An aspartate in a loop stands out at this site on the ester cyclase from Caulobacter, a negative charge on a surface rich in proline, leucine and methionine.

The target sequence is: MSSDAAHEFIRRFTDFINSGDPKLAPELVSTDAIFHAPGTPAPLSGPDGYLELLAMLRSAFSDVRWVLEEAVAEGDKIAARFGMSGTNDGSFMGAPPTGKAFQVTSMAFYKLSGGKIVEERGLPDMLSILQQIGLVPQPS

Our starting minibinder, 93 residues long, is: SLEDAIEALLEALERFLKGKLDIEELEKAVEKFQKYIETNPIEDFQKNINLQLFAAVIQEIFDKQGFFDDEDINELIEFFAKMLKSIFDELSS

Structure prediction before any mutation:
């Protein structure tokens, strides 16, 4: 895949994750796609699995937003870095909302086949999110 | 069962907070819990993802525990005990 095609794909994918549009999911995500979500030993799969993850995030952070900051491509793989932000206005991990905002860096590696994602591995900063929204302490 | 696994981890967290379990014993209890949920995912997507996120955050704290003093560790463990109890109560309803 060319660098221009990879950047165009990741731009479309960023629009998708920010919108949660169910019509875009099958255009960008393979039915056999595997997503290694944070802390999941059993990967989520397919367009519906990805839409459910996005819905869960929006239930806790209704204004969650990803801003694509950098992407590099090599062959059928894309590495992307995002600014990720949101406000804790819903229950998250069983805890009541705190009303506080977070801003973190999120990174992911994507493997593509036939112009669709077949695998994603994310590098979550979940502890930083929890610290920023006030659910856990920051280091002393 | 999942309820048994959650109860075992809750007991370990509480014993740690009472000073009756050391940090290494607690870490082993967390690893046992993680292994259980890896092999026994539940069908309810939201509950399953909440359990997976819980396990990931606990493991991250053990990986970074040298960055926290003892009071911070206790505060983190108290937070996770409350979260796990909330998840358990939802599963039992």
């Amino acid at each position: 895949m060319s660098s221009d095609a990879a950047h165009e794909f990741i731009r479309r994918f960023t629009d998708f994750i920010n919108s949660g549009d169910p019509k875009l999911a099958p255009e960008l995500v393979s039915t056999d796609a595997i997503f290694h979500a944070p802390g999941t030993p059993a990967p989520l799969s397919g367009p519906d699995g990805y839409l459910e993850l996005l819905a869960m995030l929006r239930s806790a952070f209704s204004d969650v937003r990803w801003v694509l900051e950098e992407a590099v491509a090599e062959g059928d793989k894309i590495a992307a870095r995002f600014g990720m932000s949101g406000t804790n206005d819903g229950s998250f991990m069983g805890a009541p909302p705190t009303g506080k905002a977070f801003q973190v860096t999120s990174m992911a590696f994507y493997k593509l086949s036939g112009g669709k994602i077949v695998e994603e591995r994310g590098l979550p900063d979940m502890l930083s999110i929890l610290q920023q929204i006030g659910l856990v302490p920051q280091p002393s | 069962s999942l309820e048994d696994a959650i109860e075992a981890l809750l007991e370990a967290l509480e014993r740690f907070l009472k000073g009756k379990l050391d940090i290494e014993e607690l870490e082993k209890a967390v690893e046992k819990f993680q292994k259980y949920i890896e092999t026994n995912p539940i069908e309810d997507f939201q509950k399953n993802i909440n359990l997976q996120l819980f396990a990931a955050v606990i493991q991250e704290i053990f990986d970074k525990q040298g960055f926290f003093d003892d009071e911070d560790i206790n505060e983190l463990i108290e937070f996770f005990a409350k979260m796990l109890k909330s998840i358990f109560d939802e599963l039992s309803s």

Every structure here is predicted, and every verdict on binding is computed from those models rather than measured. Each variant is compared with the working design, the best so far, and residues are the binder's unless assigned to the target.

What happens to binding in the variant with Phe54Val, Glu75Leu and Met83Leu? It is predicted to go down. Before the change, Met83 rests against target Met93, which Phe54 just grazes, and Glu75 meets target Pro137. Afterward the binder cannot be placed reliably. Trimming two side chains near the same methionine may remove support, but no single mutation can be blamed.

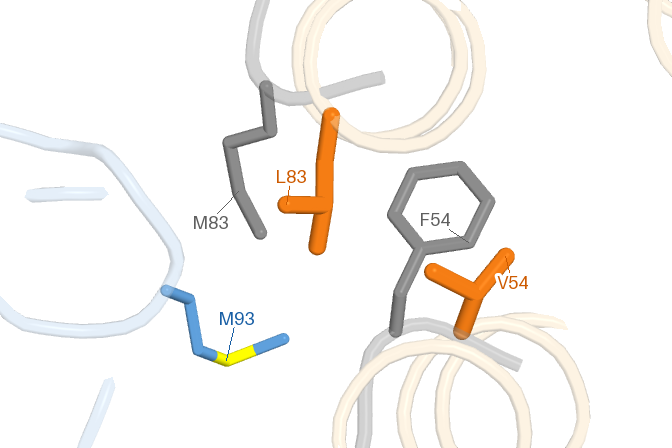
Met83Leu and Phe54Val near target Met93, with old side chains gray, new ones orange and target residues blue. In every panel, a dashed line is a polar contact in that particular model; the text follows the consensus of the predictions, so the two can differ.

Can you tell whether binding gets worse or better with Ala55Phe? Far better, the prediction says. Ala55, in helix 3, has no lasting partner, whereas phenylalanine reaches target Gly39 and Thr40, probably because a broad ring lies well against a glycine-containing loop. Gln52 also gains a hydrogen bond to the backbone of target Ala42. This becomes the working design.

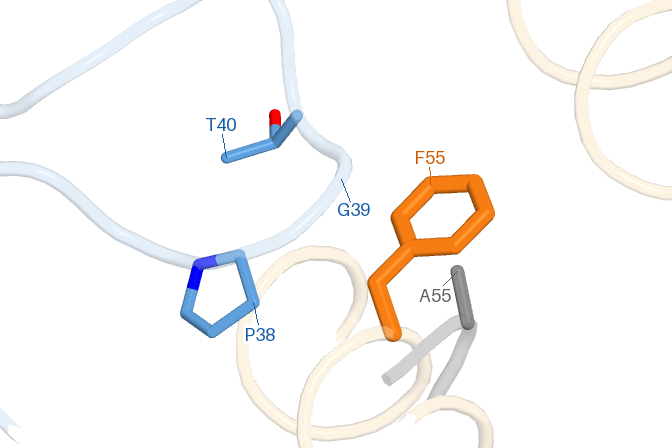
Ala55Phe beside target Pro38, Gly39 and Thr40.

Would a variant with Ile49Val, Leu53Met and Glu60Gln bind more weakly or more strongly? More strongly, as modelled. Along helix 3, Val49 keeps only target Met56, which the flexible Met53 now also reaches. Gln60 preserves the hydrogen bonds to the backbone of target Met126 and Leu127, and replaces a like-charge encounter with target Asp125 by a hydrogen bond. That relief plausibly helps, though the mutations share the credit, and all three carry forward.

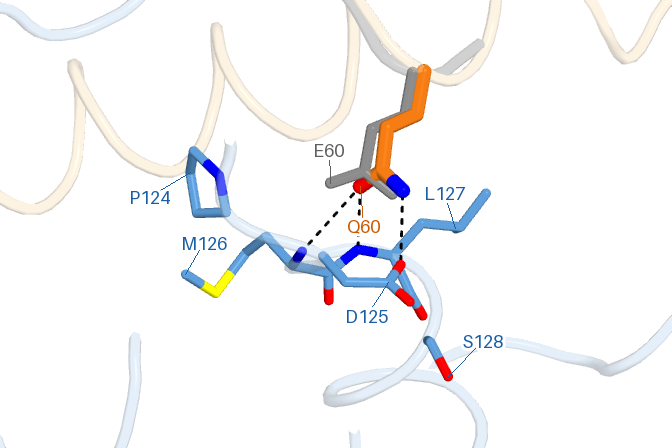
Glu60Gln beside target Asp125, Met126 and Leu127.

Could Phe68Trp give the binder a tighter hold? No, a looser hold is predicted. Phe68, in a loop, lies against target Pro139, and the larger tryptophan adds target Pro137. The contacts do not explain the loss.

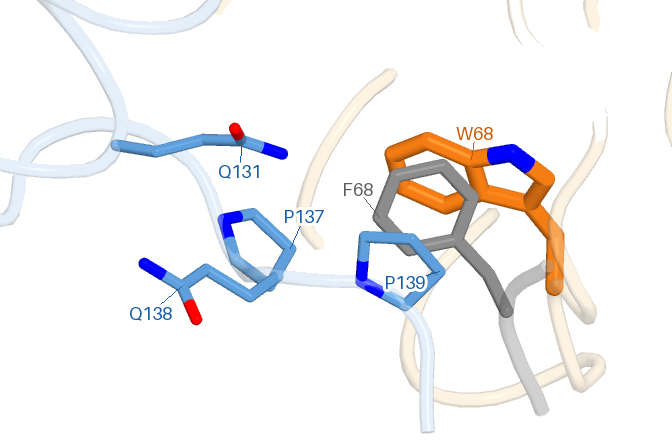
Phe68Trp near target Pro137 and Pro139.

Is binding impaired by Glu38Lys, Gln60Glu, Asp70Glu and Asp89Glu together? Yes, predicted binding suffers. Lys38 in helix 2 only brushes target Pro41, where glutamate made firmer contact, and positions 70 and 89 remain off the interface. Glu60 returns a negative charge to the neighborhood of target Asp125 and loses the hydrogen bond to it, which may contribute.

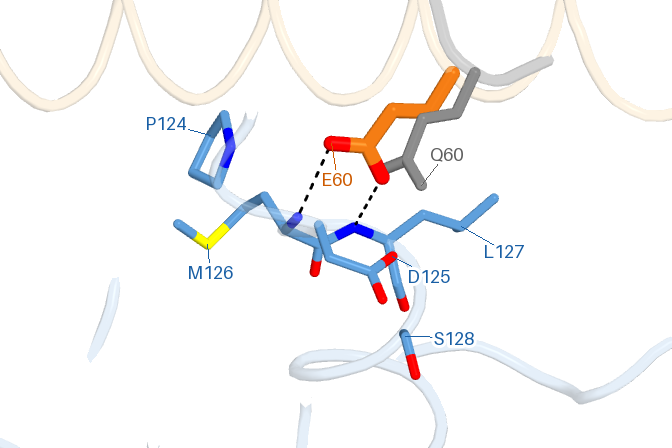
Gln60Glu with the target stretch from Pro124 to Ser128.

Which word fits Gln59Leu, Asp72Gln, Phe79Tyr and Met83Lys: beneficial, detrimental or neutral? Severely detrimental, by prediction. In the working design, Gln59 and Asp72 touch target prolines, Phe79 nestles among target Leu130, Leu135 and Val136, and Met83 meets target Met93. The variant has no trustworthy bound arrangement. One likely cost is bringing a hydroxyl and a charge, both of which favor water, onto the greasy face of helix 4.

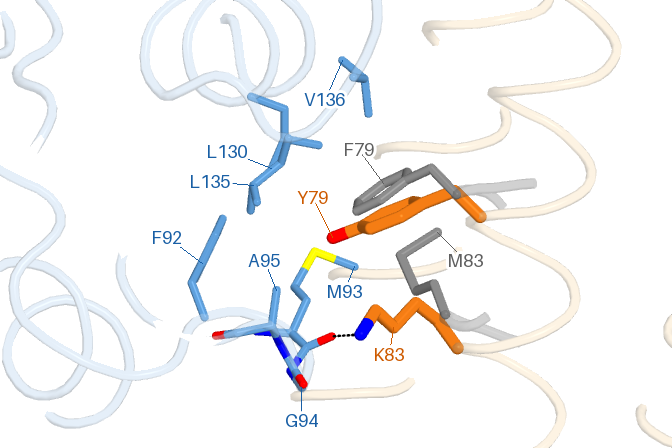
Phe79Tyr and Met83Lys near target Met93, Leu130, Leu135 and Val136.

What does Glu75Asp do to binding? It is expected to stay about the same. Either acid at this helix 4 position touches target Pro137, so the length seems to matter little. The working design keeps Glu75.

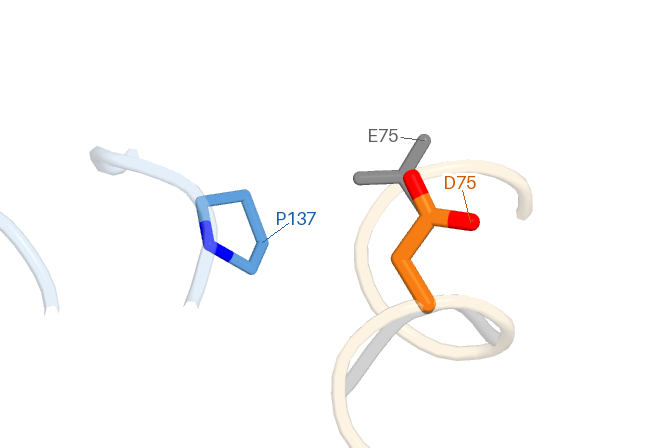
Glu75Asp beside target Pro137.

Does binding get worse or better with Asn50Lys, Ala56Val, Gln59His and Phe79Leu? Better, according to the models. Asn50 and Ala56 only skim the surface, but the longer Lys50 lies against target Met56 and Met93, and Val56 settles onto target Pro124 and Met126. His59 keeps target Pro38 and adds its neighbor Gly39, while Leu79 retains only target Leu135. Fuller packing along helix 3 may outweigh what helix 4 gives up, and all four mutations join the working design.

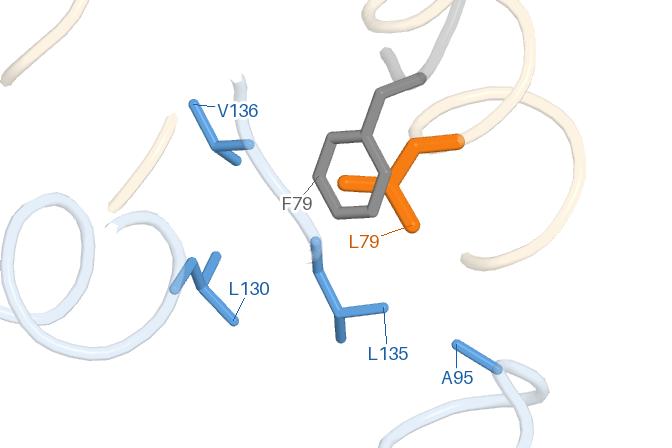
Phe79Leu near target Ala95, Leu130, Leu135 and Val136.

Would Gln34Leu, Gln52Leu and Gln60Phe make binding weaker or stronger? Much weaker, in the prediction, with no dependable placement of the binder. Gln34 and Gln52 hydrogen-bond to the target backbone at Gly39 and Ala42, and Gln60 to target Asp125 and the backbone beyond it. Hydrocarbon side chains cannot make these bonds, which probably explains the loss.

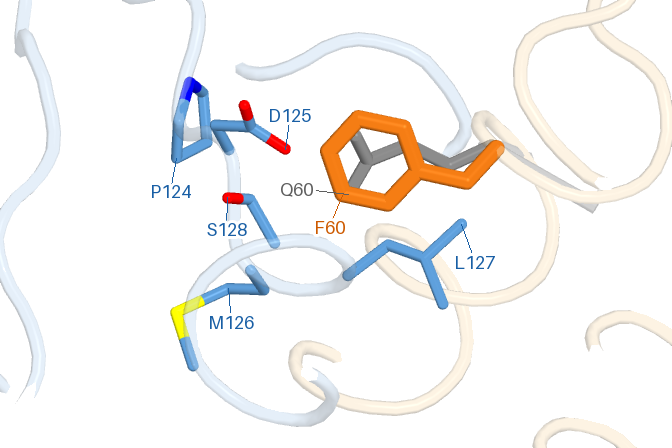
Gln60Phe, laid onto the earlier design's pose, beside target Asp125, Met126 and Leu127.

Could Gln52Phe, Val56Met and Asp72Ile tighten the grip? No, the modelled grip is far looser. Phe52 forfeits the backbone bond to target Ala42 and spreads toward target His36 and Ala37. The new Met56 trades target Met126 for target Ala37, and position 72 moves from target Pro137 to Pro139. The whole binder shifts, suggesting that the added bulk does not fit the original arrangement.

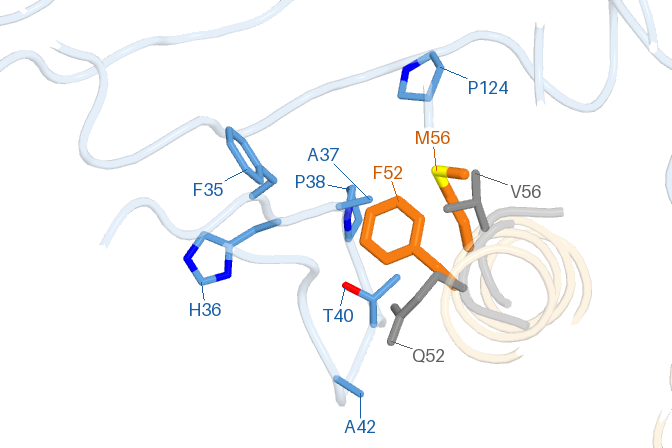
Gln52Phe and Val56Met near target His36, Ala37, Thr40, Ala42 and Pro124.

Do Ala5Glu, His59Glu, Gln60Glu and Ser86Thr impair binding? No, predicted binding is roughly preserved. Position 5 has no steady partner, Glu59 keeps histidine's contacts, and Thr86 sits more fully on target Met93 and Gly94 than serine does. Glu60 again faces the like charge of target Asp125, so any penalty there appears modest enough to be offset. The working design stays as it is.

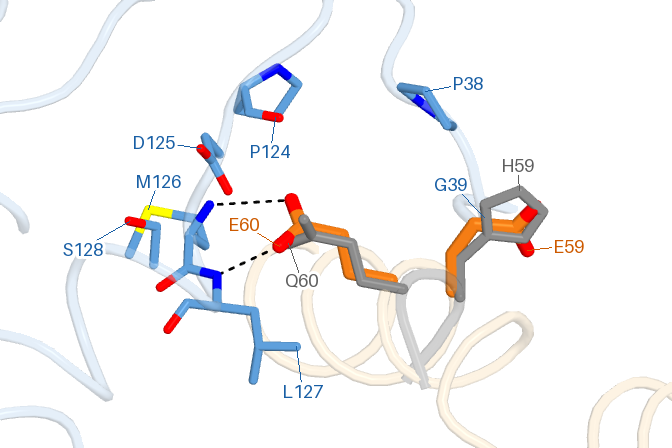
Gln60Glu and His59Glu near target Pro38, Gly39 and Asp125.

Would you call Gln46Asn, Met53Asn and Phe55Tyr beneficial, detrimental or neutral? Strongly detrimental, as computed. Loop position 46 switches from target Ala42 to target Met56, and Tyr55 covers target Gly39 through Pro41, where Phe55 by now meets only the proline. Asn53 loses target Met56 and leaves a polar amide against target Met93 and Met126. That mismatch is a reasonable suspect, though it is not tested alone.

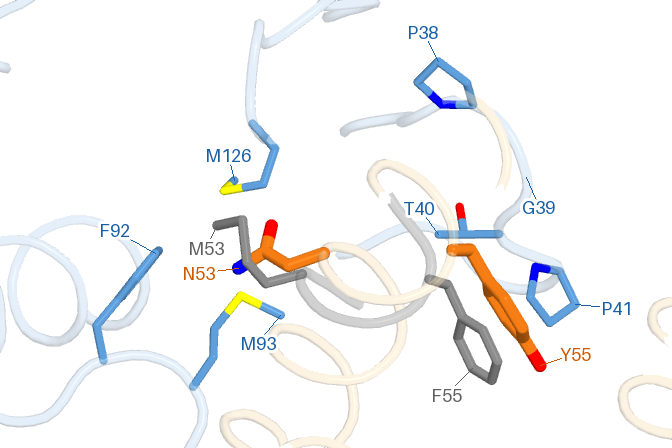
Met53Asn and Phe55Tyr near target Gly39, Thr40, Pro41, Met93 and Met126.

What becomes of binding with Gln34Thr, Phe55Ser, Asp72Leu and Leu76Lys? It is predicted to fall sharply, and no convincing complex emerges. Gln34 and Phe55 both lean on target Pro41, while Asp72 and Leu76 meet target Pro137 and Val136. The shorter threonine and serine may fail to reach their loop, and lysine would put a charge against a nonpolar valine.

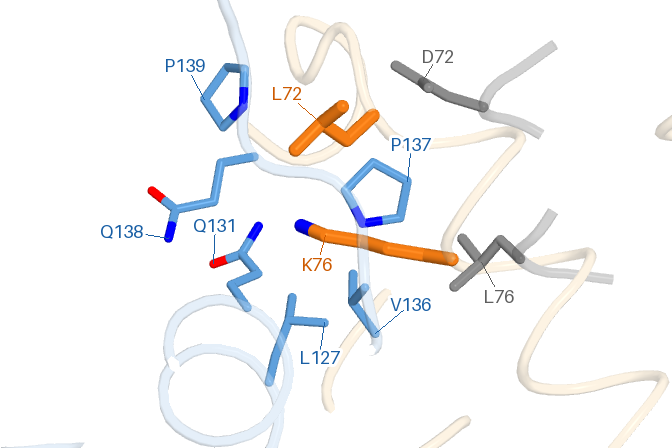
Asp72Leu and Leu76Lys, laid onto the earlier design's pose, near target Val136 and Pro137.

Can you say whether Met53Tyr, Val57Tyr, Lys82Tyr and Met83Val make binding worse or better? Much worse, the models suggest. Met53, Val57 and Met83 fit against the target's methionines and its Leu130, with Lys82 alongside at target Gly94 and Ala95. The variant's position is too uncertain to read contacts from, but rigid tyrosines may crowd this patch while valine falls short of it.

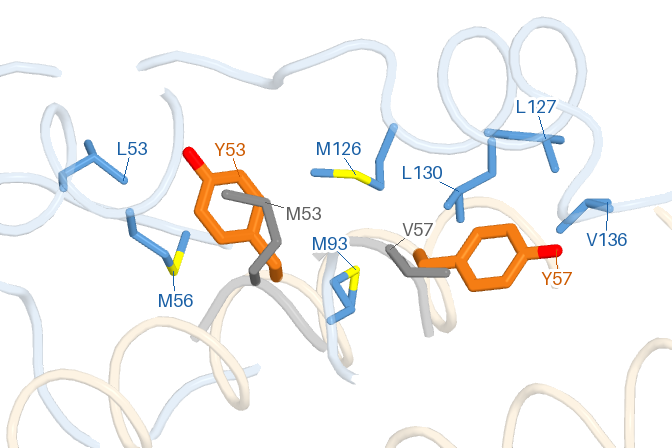
Met53Tyr and Val57Tyr near target Met56, Met93, Met126 and Leu130.

Would the variant with Lys47Met, Val49Tyr and His59Val be a weaker or a stronger binder? Far weaker is the prediction, with no reliable bound structure. Lys47, in a loop, scarcely reaches target Leu44, and His59 lies on target Pro38 and Gly39. Val49 sits among target Leu44, Glu52, Leu53 and Met56, where there may be too little room for tyrosine.

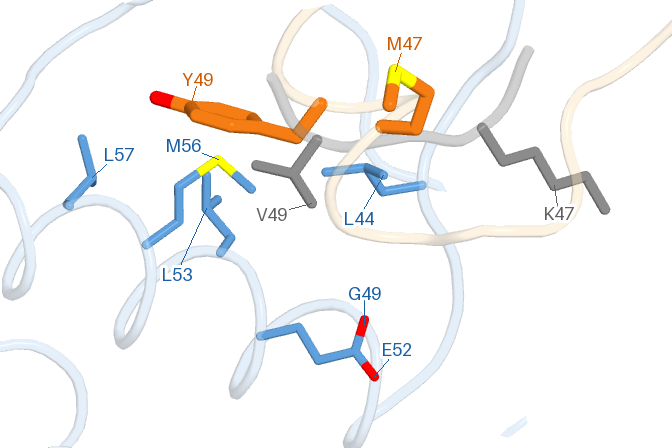
Val49Tyr and Lys47Met near target Leu44, Glu52, Leu53 and Met56.

Could Phe80Leu strengthen the hold? No, the computed hold is much looser. Phe80 in helix 4 has no steady target contact, and leucine only grazes target Met93. Yet Lys50 loses that methionine, and Gln60 loses its bond to target Asp125. Perhaps the ring braces the binder's own helices, since its direct contacts cannot account for the drop.

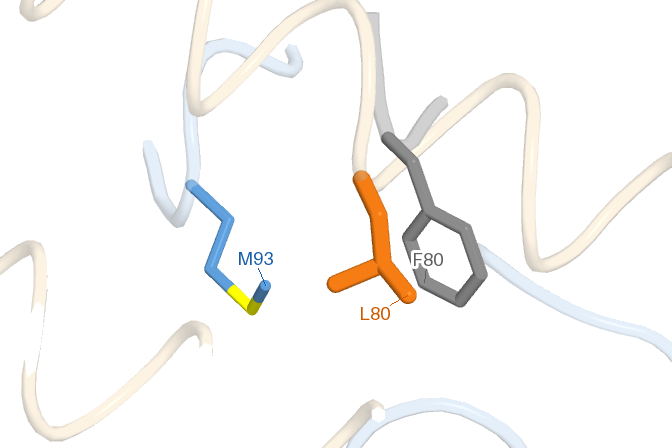
Phe80Leu near target Met93.

The best design overall carries Ile49Val, Asn50Lys, Leu53Met, Ala55Phe, Ala56Val, Gln59His, Glu60Gln and Phe79Leu. Its interface is modelled with confidence, and it is predicted to bind far better than the start.

Its sequence is: SLEDAIEALLEALERFLKGKLDIEELEKAVEKFQKYIETNPIEDFQKNVKLQMFFVVIHQIFDKQGFFDDEDINELIELFAKMLKSIFDELSS

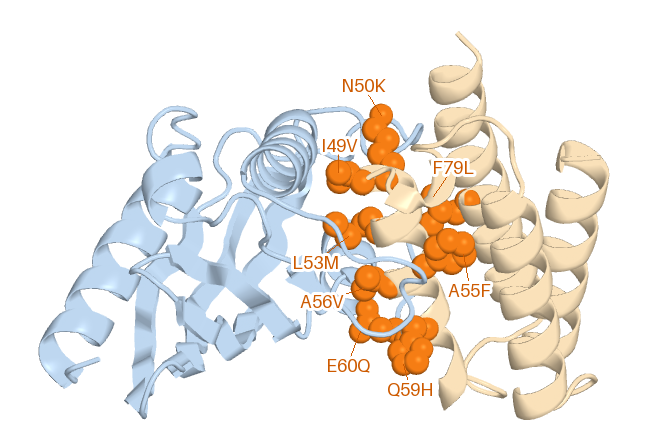
The final complex, with the target pale blue, the binder pale orange and side chains that differ from the start as orange spheres.

So what does this target want? The predictions favor an interface carried by helix 3, with phenylalanine at 55 against the target's Gly39 to Pro41 loop, the one gain traced to a single mutation. Evidence from grouped mutations favors compact valines at 49, 56 and 57, histidine at 59, and the long, flexible Lys50 and Met53 against the target's methionines. It also favors glutamines at 34, 52 and 60 for hydrogen bonds to the target's backbone and its Asp125, although glutamate at 60 is tolerated in one combination.

On helix 4, the predictions favor nonpolar side chains at 76, 79 and 83, with Phe80 retained. They weigh against tryptophan at 68, against combinations that put polar or charged groups on the greasy patches, and against those that add large rings at 49, 52, 53, 57 or 60.